Editing a helical minibinder against an Rrf2 family regulator

The starting design was a 71-residue minibinder that laid two helices against its target, an Rrf2 family transcriptional regulator.

Target sequence: MVITRETDYALRILRALLDGKLHTAGQIAQDELLPQAFAYKILKKLEKAGLVEVVRGTAGGCRLSADLTGTSLYDLMKAMGERGNLSSCMDPAYQCPWRSCHGGCTVHCKLAEIQNKLDEELRAHSLQEILTDP

Starting design: PSLQEIREWRQLVRELEQDIRESKIELAAALAQGGSPAIRRLIRKLRYDIARDERYLPKFKRQLAQMEAAA

Every structure and outcome here was computed, and none was measured in a laboratory.

On the binder's first helix, Trp9 and Leu12 covered target Ala37 and Phe38, while Glu8, Glu15 and Asp19 formed salt bridges with target Arg5, Lys41 and Lys44, respectively. On its second helix, Arg52, Asp53, Tyr56 and Phe60 surrounded target Tyr40, and Tyr48 and Asp49 met target Arg56. This was the first working design, the best so far, on which each variant was built and against which it was judged.

Changing glutamate 8 to asparagine, glutamate 15 to aspartate and aspartate 53 to glutamate was predicted to be highly detrimental to binding. These acids had paired with target Arg5, Lys41 and Lys44, and the variant could not be placed reliably. Losing one charge and altering the reach of two others may have disrupted those pairings.

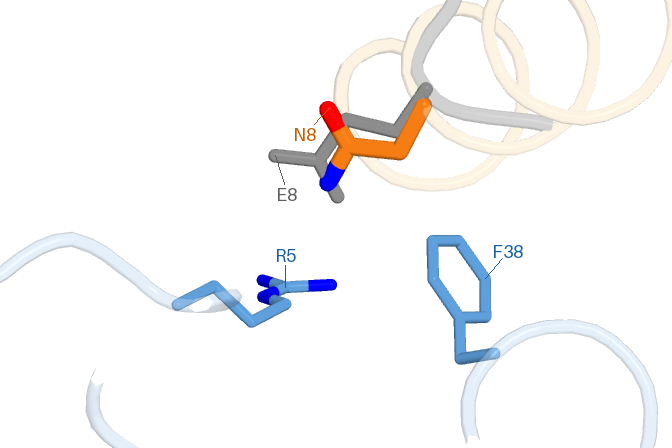
Glutamate 8 to asparagine, overlaid on the earlier pose near target Arg5 and Phe38, with the old side chain gray, the new one orange and target residues blue. These views use one predicted model apiece and draw its polar contacts as dashes; the text follows the consensus of the predictions, so the two can differ.

The tyrosine 56 to lysine variant looked like a far worse binder in the prediction. The tyrosine had rested against target Tyr40, whereas the lysine variant found no dependable fit. A new positive charge one turn from binder Arg52, facing a basic target surface, was a plausible cause.

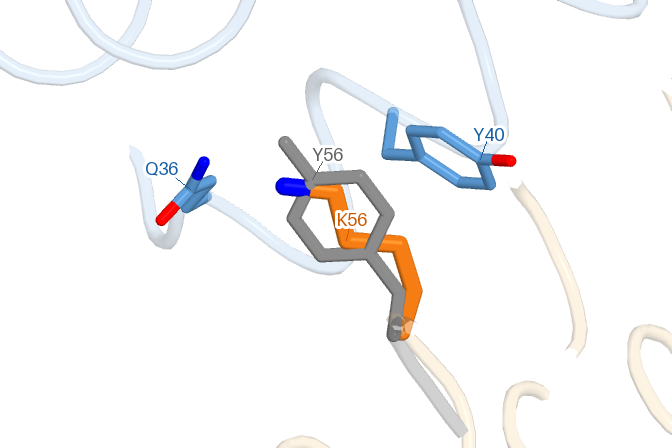
Tyrosine 56 to lysine, overlaid on the earlier pose near target Gln36 and Tyr40.

After editing arginine 52 to tryptophan, aspartate 53 to glutamate and tyrosine 56 to tryptophan, the binder was expected to bind much more loosely. All three original residues had touched target Tyr40, the first two through hydrogen bonds as well. No clear arrangement emerged, perhaps because the bulkier side chains crowded that ring.

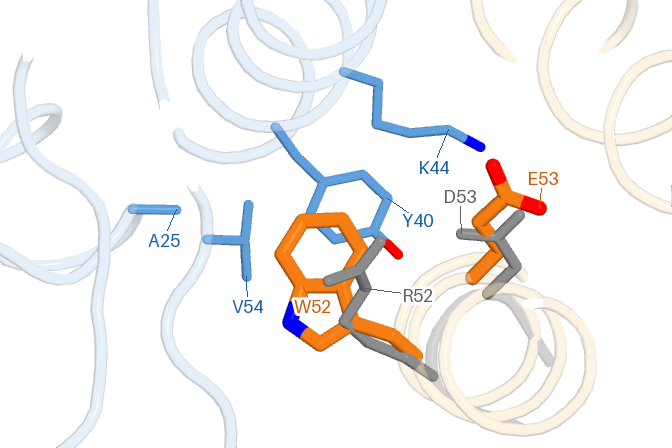
Arginine 52 to tryptophan and aspartate 53 to glutamate, overlaid on the earlier pose near target Tyr40 and Lys44.

Changing glutamine 33 to alanine, tyrosine 48 to tryptophan and phenylalanine 60 to tryptophan seemed to make little difference, and the edits were not kept. Binder position 33 had no stable target contact. Trp48 still lay against target Arg56, and Trp60 held target Ala37 and Tyr40 but left Gln36. Binder Lys45 gained contact with target Arg56, possibly offsetting some lost hydrogen bonding to target Tyr40.

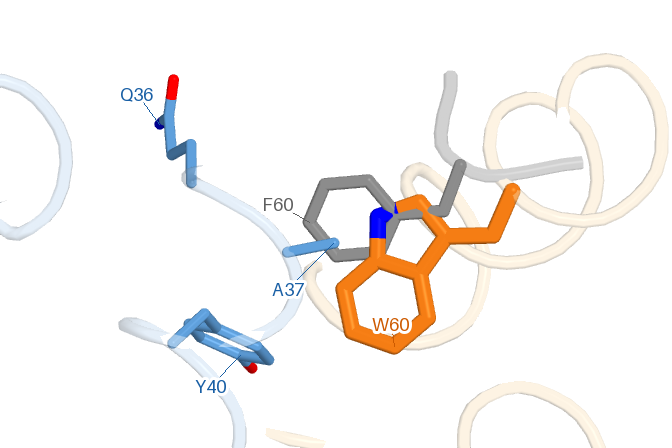
Phenylalanine 60 to tryptophan, beside target Gln36, Ala37 and Tyr40.

With lysine 59 changed to leucine, the prediction was that the binder might well bind less avidly. Leucine could not replace the lysine's hydrogen bond to target Gln36. Binder Phe60 also lost Gln36, and Trp9 lost target Pro35, suggesting that this edge of the interface had loosened.

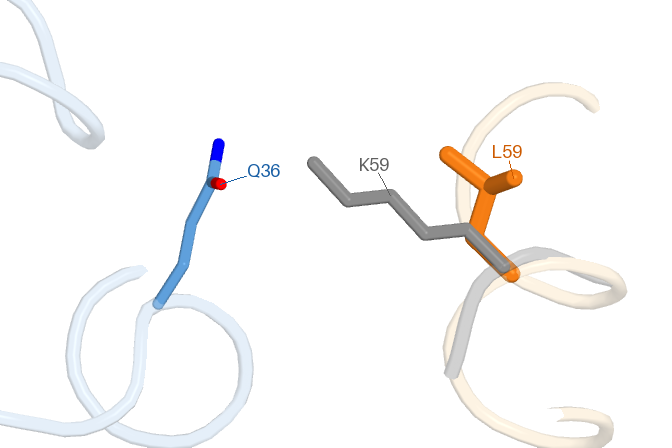
Lysine 59 to leucine, beside target Gln36.

Applied to the still unchanged working design, tyrosine 48 to tryptophan and arginine 52 to methionine favored predicted binding, and both were carried forward. Trp48 kept the contact with target Arg56. Met52 only grazed target Tyr40, giving up the arginine's hydrogen bond, but it also removed a positive charge near target Arg56. Relief of that repulsion may have helped, though neither edit was tried alone.

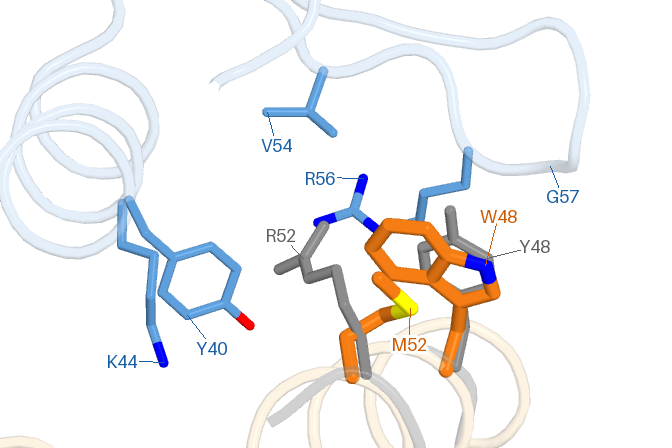
Tyrosine 48 to tryptophan and arginine 52 to methionine, near target Tyr40, Arg56 and Gly57.

Changing glutamine 4 to arginine and leucine 12 to isoleucine was computed to be about neutral for binding, so the working design stayed. Isoleucine covered target Ala37, Phe38 and Lys41 as leucine had. Position 4, previously without a steady partner, now put a like charge near target Arg5.

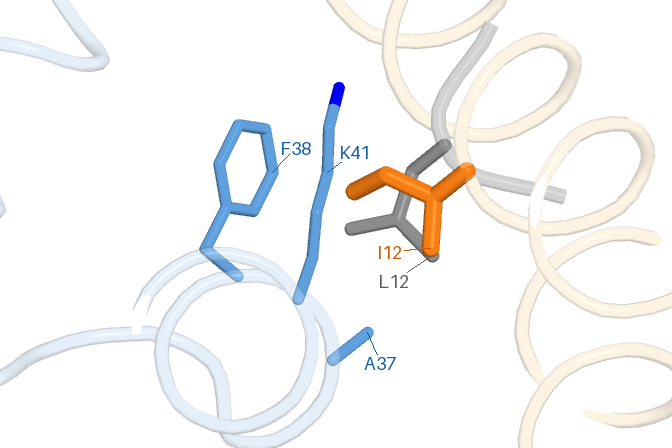
Leucine 12 to isoleucine, beside target Ala37, Phe38 and Lys41.

The variant combining glutamate 8 to tyrosine, aspartate 19 to valine and lysine 59 to glutamine looked like a much poorer binder when modelled. Glu8 had paired with target Arg5, Asp19 with target Lys41 and Lys44, and Lys59 with target Gln36. The variant's placement was uncertain, plausibly because two acids facing basic residues were gone.

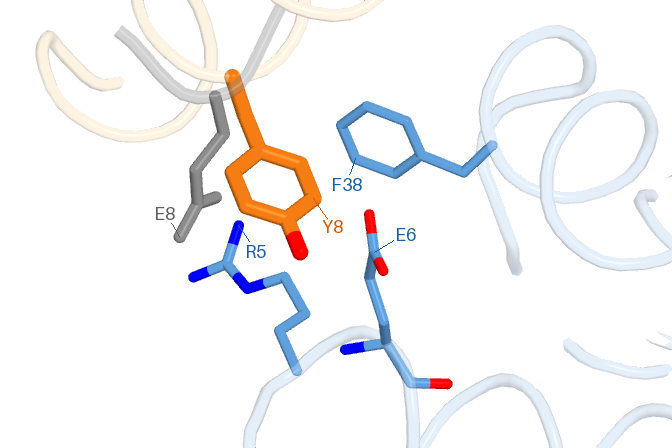
Glutamate 8 to tyrosine, near target Arg5, Glu6 and Phe38.

After editing glutamate 15 to methionine and aspartate 19 to asparagine, the binder was predicted to bind far more loosely. The edits removed a like charge near target Glu6, but also the acids bridging to target Lys41 and Lys44, and no trustworthy pose remained. Asparagine closely matches aspartate in shape, so lost charge was a likely explanation.

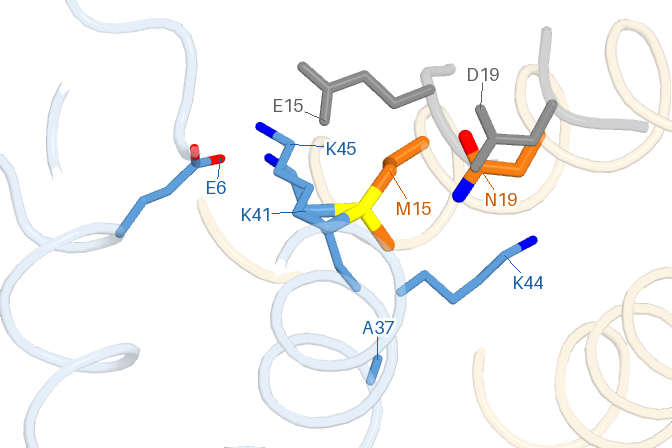
Glutamate 15 to methionine and aspartate 19 to asparagine, near target Glu6, Lys41 and Lys44.

The tyrosine 56 to lysine change, made on the current working design, seemed to help and was kept. The lysine lay against target Tyr40 as the tyrosine had, so contacts alone did not explain the gain. The same edit had fared very badly before the binder acquired Trp48 and Met52. Perhaps removing binder Arg52 made a nearby positive charge tolerable. An edit's value could evidently depend on its neighbors.

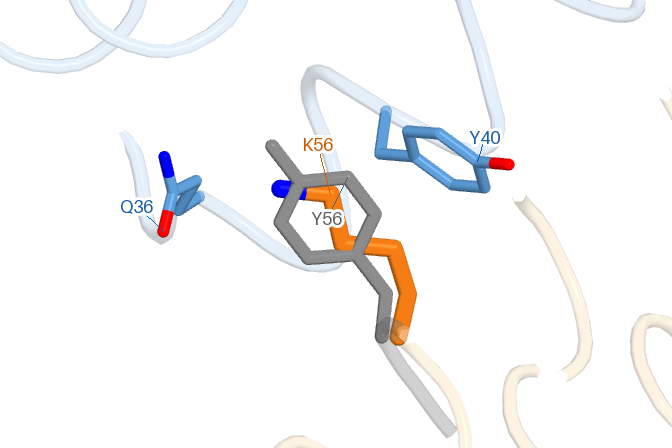
Tyrosine 56 to lysine, beside target Gln36 and Tyr40.

With tryptophan 9 changed to methionine and glutamine 63 to methionine, the binder was expected to hold the target less avidly. The broad tryptophan ring had spanned target Pro35, Ala37 and Phe38, while Met9 reached only Ala37. Binder position 63 merely brushed target Ala37 either way, making the lost ring the likelier cause.

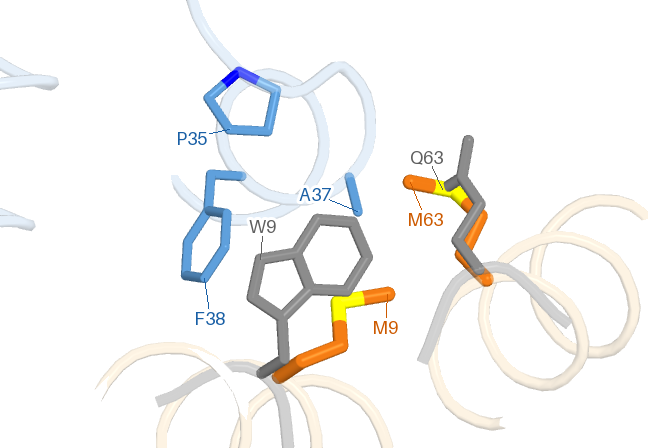
Tryptophan 9 to methionine and glutamine 63 to methionine, near target Pro35, Ala37 and Phe38.

Applied to this working design, lysine 59 to leucine again disfavored predicted binding. The lysine now only skimmed target Gln36, so a lost hydrogen bond could not explain both results. Each time, however, the leucine found no steady partner and binder Phe60 lost its contact with target Gln36.

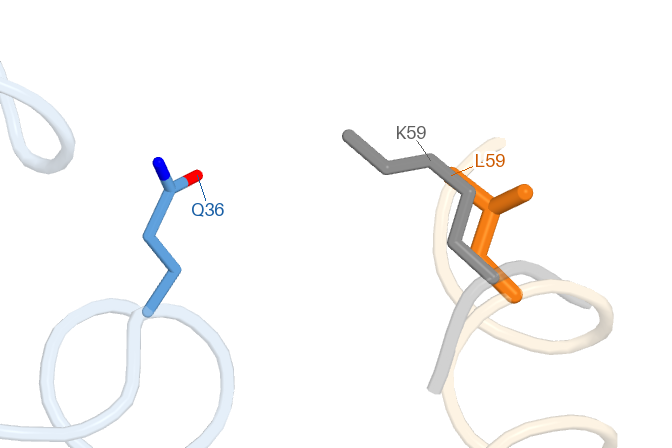
Lysine 59 to leucine, shown with target Gln36.

Changing leucine 3 to methionine, glutamine 33 to alanine and phenylalanine 60 to tryptophan was predicted to benefit binding, and all three edits were kept. Only position 60 touched the target steadily, with the larger ring on target Ala37 and Tyr40 but no longer Gln36. Other contacts were lost too, including binder Asp19's packing against target Lys44, so the gain had no obvious structural explanation.

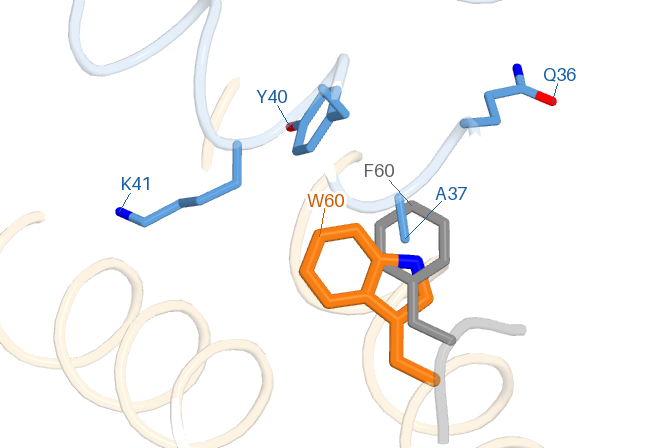
Phenylalanine 60 to tryptophan, near target Gln36, Ala37, Tyr40 and Lys41.

The variant with leucine 12 to valine and tryptophan 48 to leucine looked like a far weaker binder in the prediction. Leu12 had covered target Ala37, Phe38 and Lys41, and Trp48 had lain against target Arg56. The variant had no convincing placement, perhaps because smaller side chains thinned the packing on both helices at once.

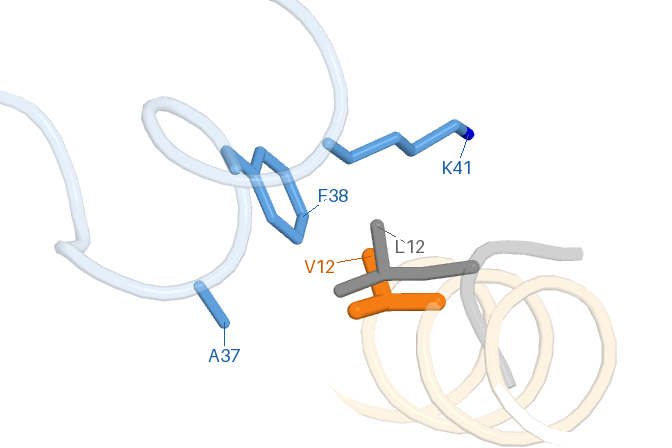
Leucine 12 to valine, near target Ala37, Phe38 and Lys41.

After editing aspartate 49 to methionine and aspartate 53 to valine, the binder was computed to bind much less tightly. Met49 touched target Lys44 and Val53 touched target Tyr40, but the aspartates' salt bridges to target Arg56 and Lys44 were gone, as was the hydrogen bond to Tyr40. Nonpolar contact apparently could not replace these polar pairings.

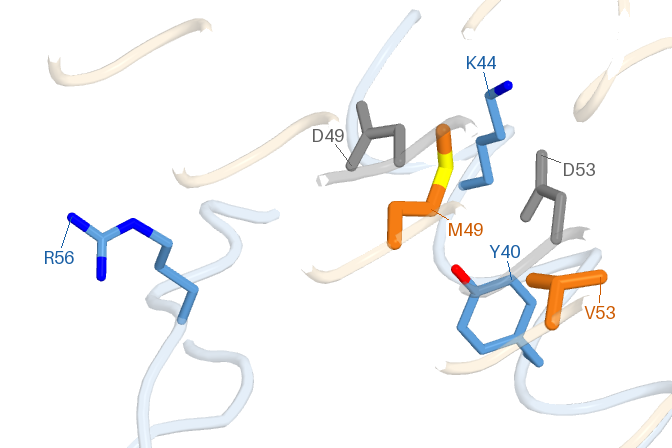
Aspartate 49 to methionine and aspartate 53 to valine, near target Tyr40, Lys44 and Arg56.

Changing serine 23 to aspartate, isoleucine 25 to alanine and lysine 56 to histidine seemed to help, and the variant became the working design. Histidine replaced lysine against target Tyr40, and binder Asp19 regained its packing on target Lys44. Binder positions 23 and 25 had no lasting target contact before or after. A more negative binder may have suited this basic surface, but no single edit could be credited.

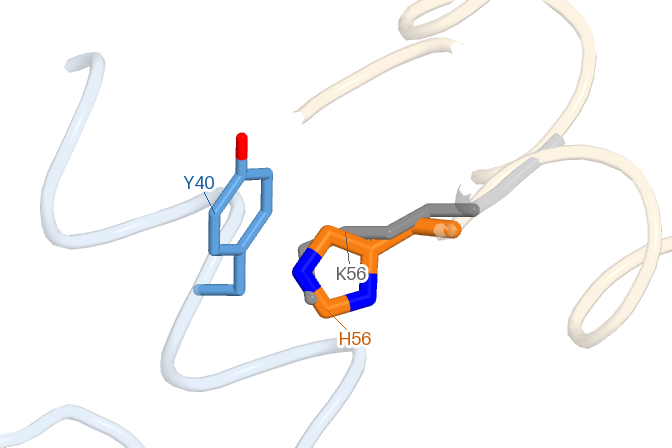
Lysine 56 to histidine, beside target Tyr40.

With glutamate 8 changed to tryptophan, glutamate 22 to aspartate and aspartate 49 to tyrosine, the binder was predicted to bind far less avidly. Trp8 still touched target Arg5 and Phe38, Tyr49 met target Lys44 and hydrogen bonded to target Glu47, and position 22 stayed out of steady contact. The salt bridges to target Arg5 and Arg56 were lost, however, which probably outweighed the new contacts.

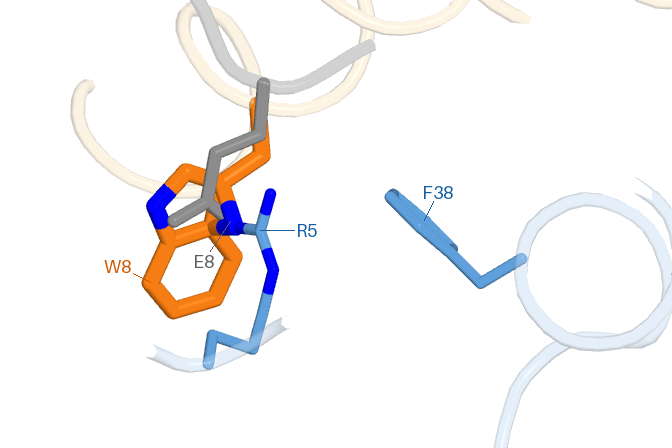
Glutamate 8 to tryptophan, beside target Arg5 and Phe38.

The best design overall carried Met3, Asp23, Ala25, Ala33, Trp48, Met52, His56 and Trp60. It was predicted to be a far better binder than the start, with a confidently modelled interface.

Final design: PSMQEIREWRQLVRELEQDIREDKAELAAALAAGGSPAIRRLIRKLRWDIAMDERHLPKWKRQLAQMEAAA

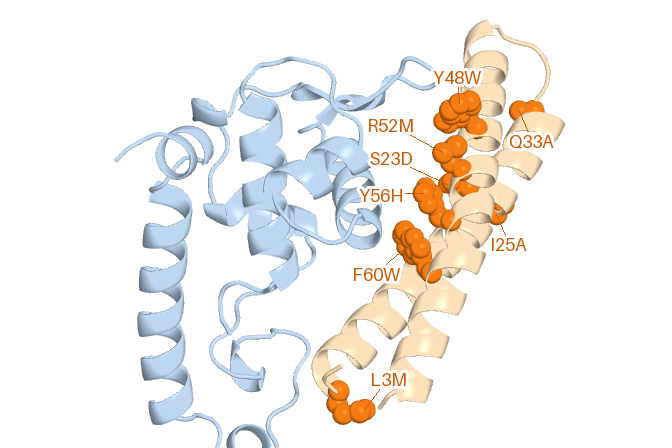
The final complex, with the target pale blue, the binder pale orange and side chains that differ from the start as orange spheres.

The predictions favored a binder that met this basic surface with acids: Glu8 for target Arg5, Glu15 for target Lys41 or Lys45, Asp19 for target Lys41 and Lys44, Asp49 for target Arg56, and Asp53 for target Lys44 and Tyr40. Among these they favored substantial packing groups, with Trp9 and a leucine or isoleucine at 12 over target Ala37 and Phe38, Trp48 against target Arg56, and an aromatic ring at 60 over target Ala37 and Tyr40. The preferred binder also had neutral Met52, His56 against target Tyr40, and lysine rather than leucine at 59.

They disfavored trading the binder's interface acids for neutral residues, shrinking its packing side chains, and placing lysine at 56 while Tyr48 and Arg52 remained. Because most edits came in groups, these patterns were better supported than the role of any one residue.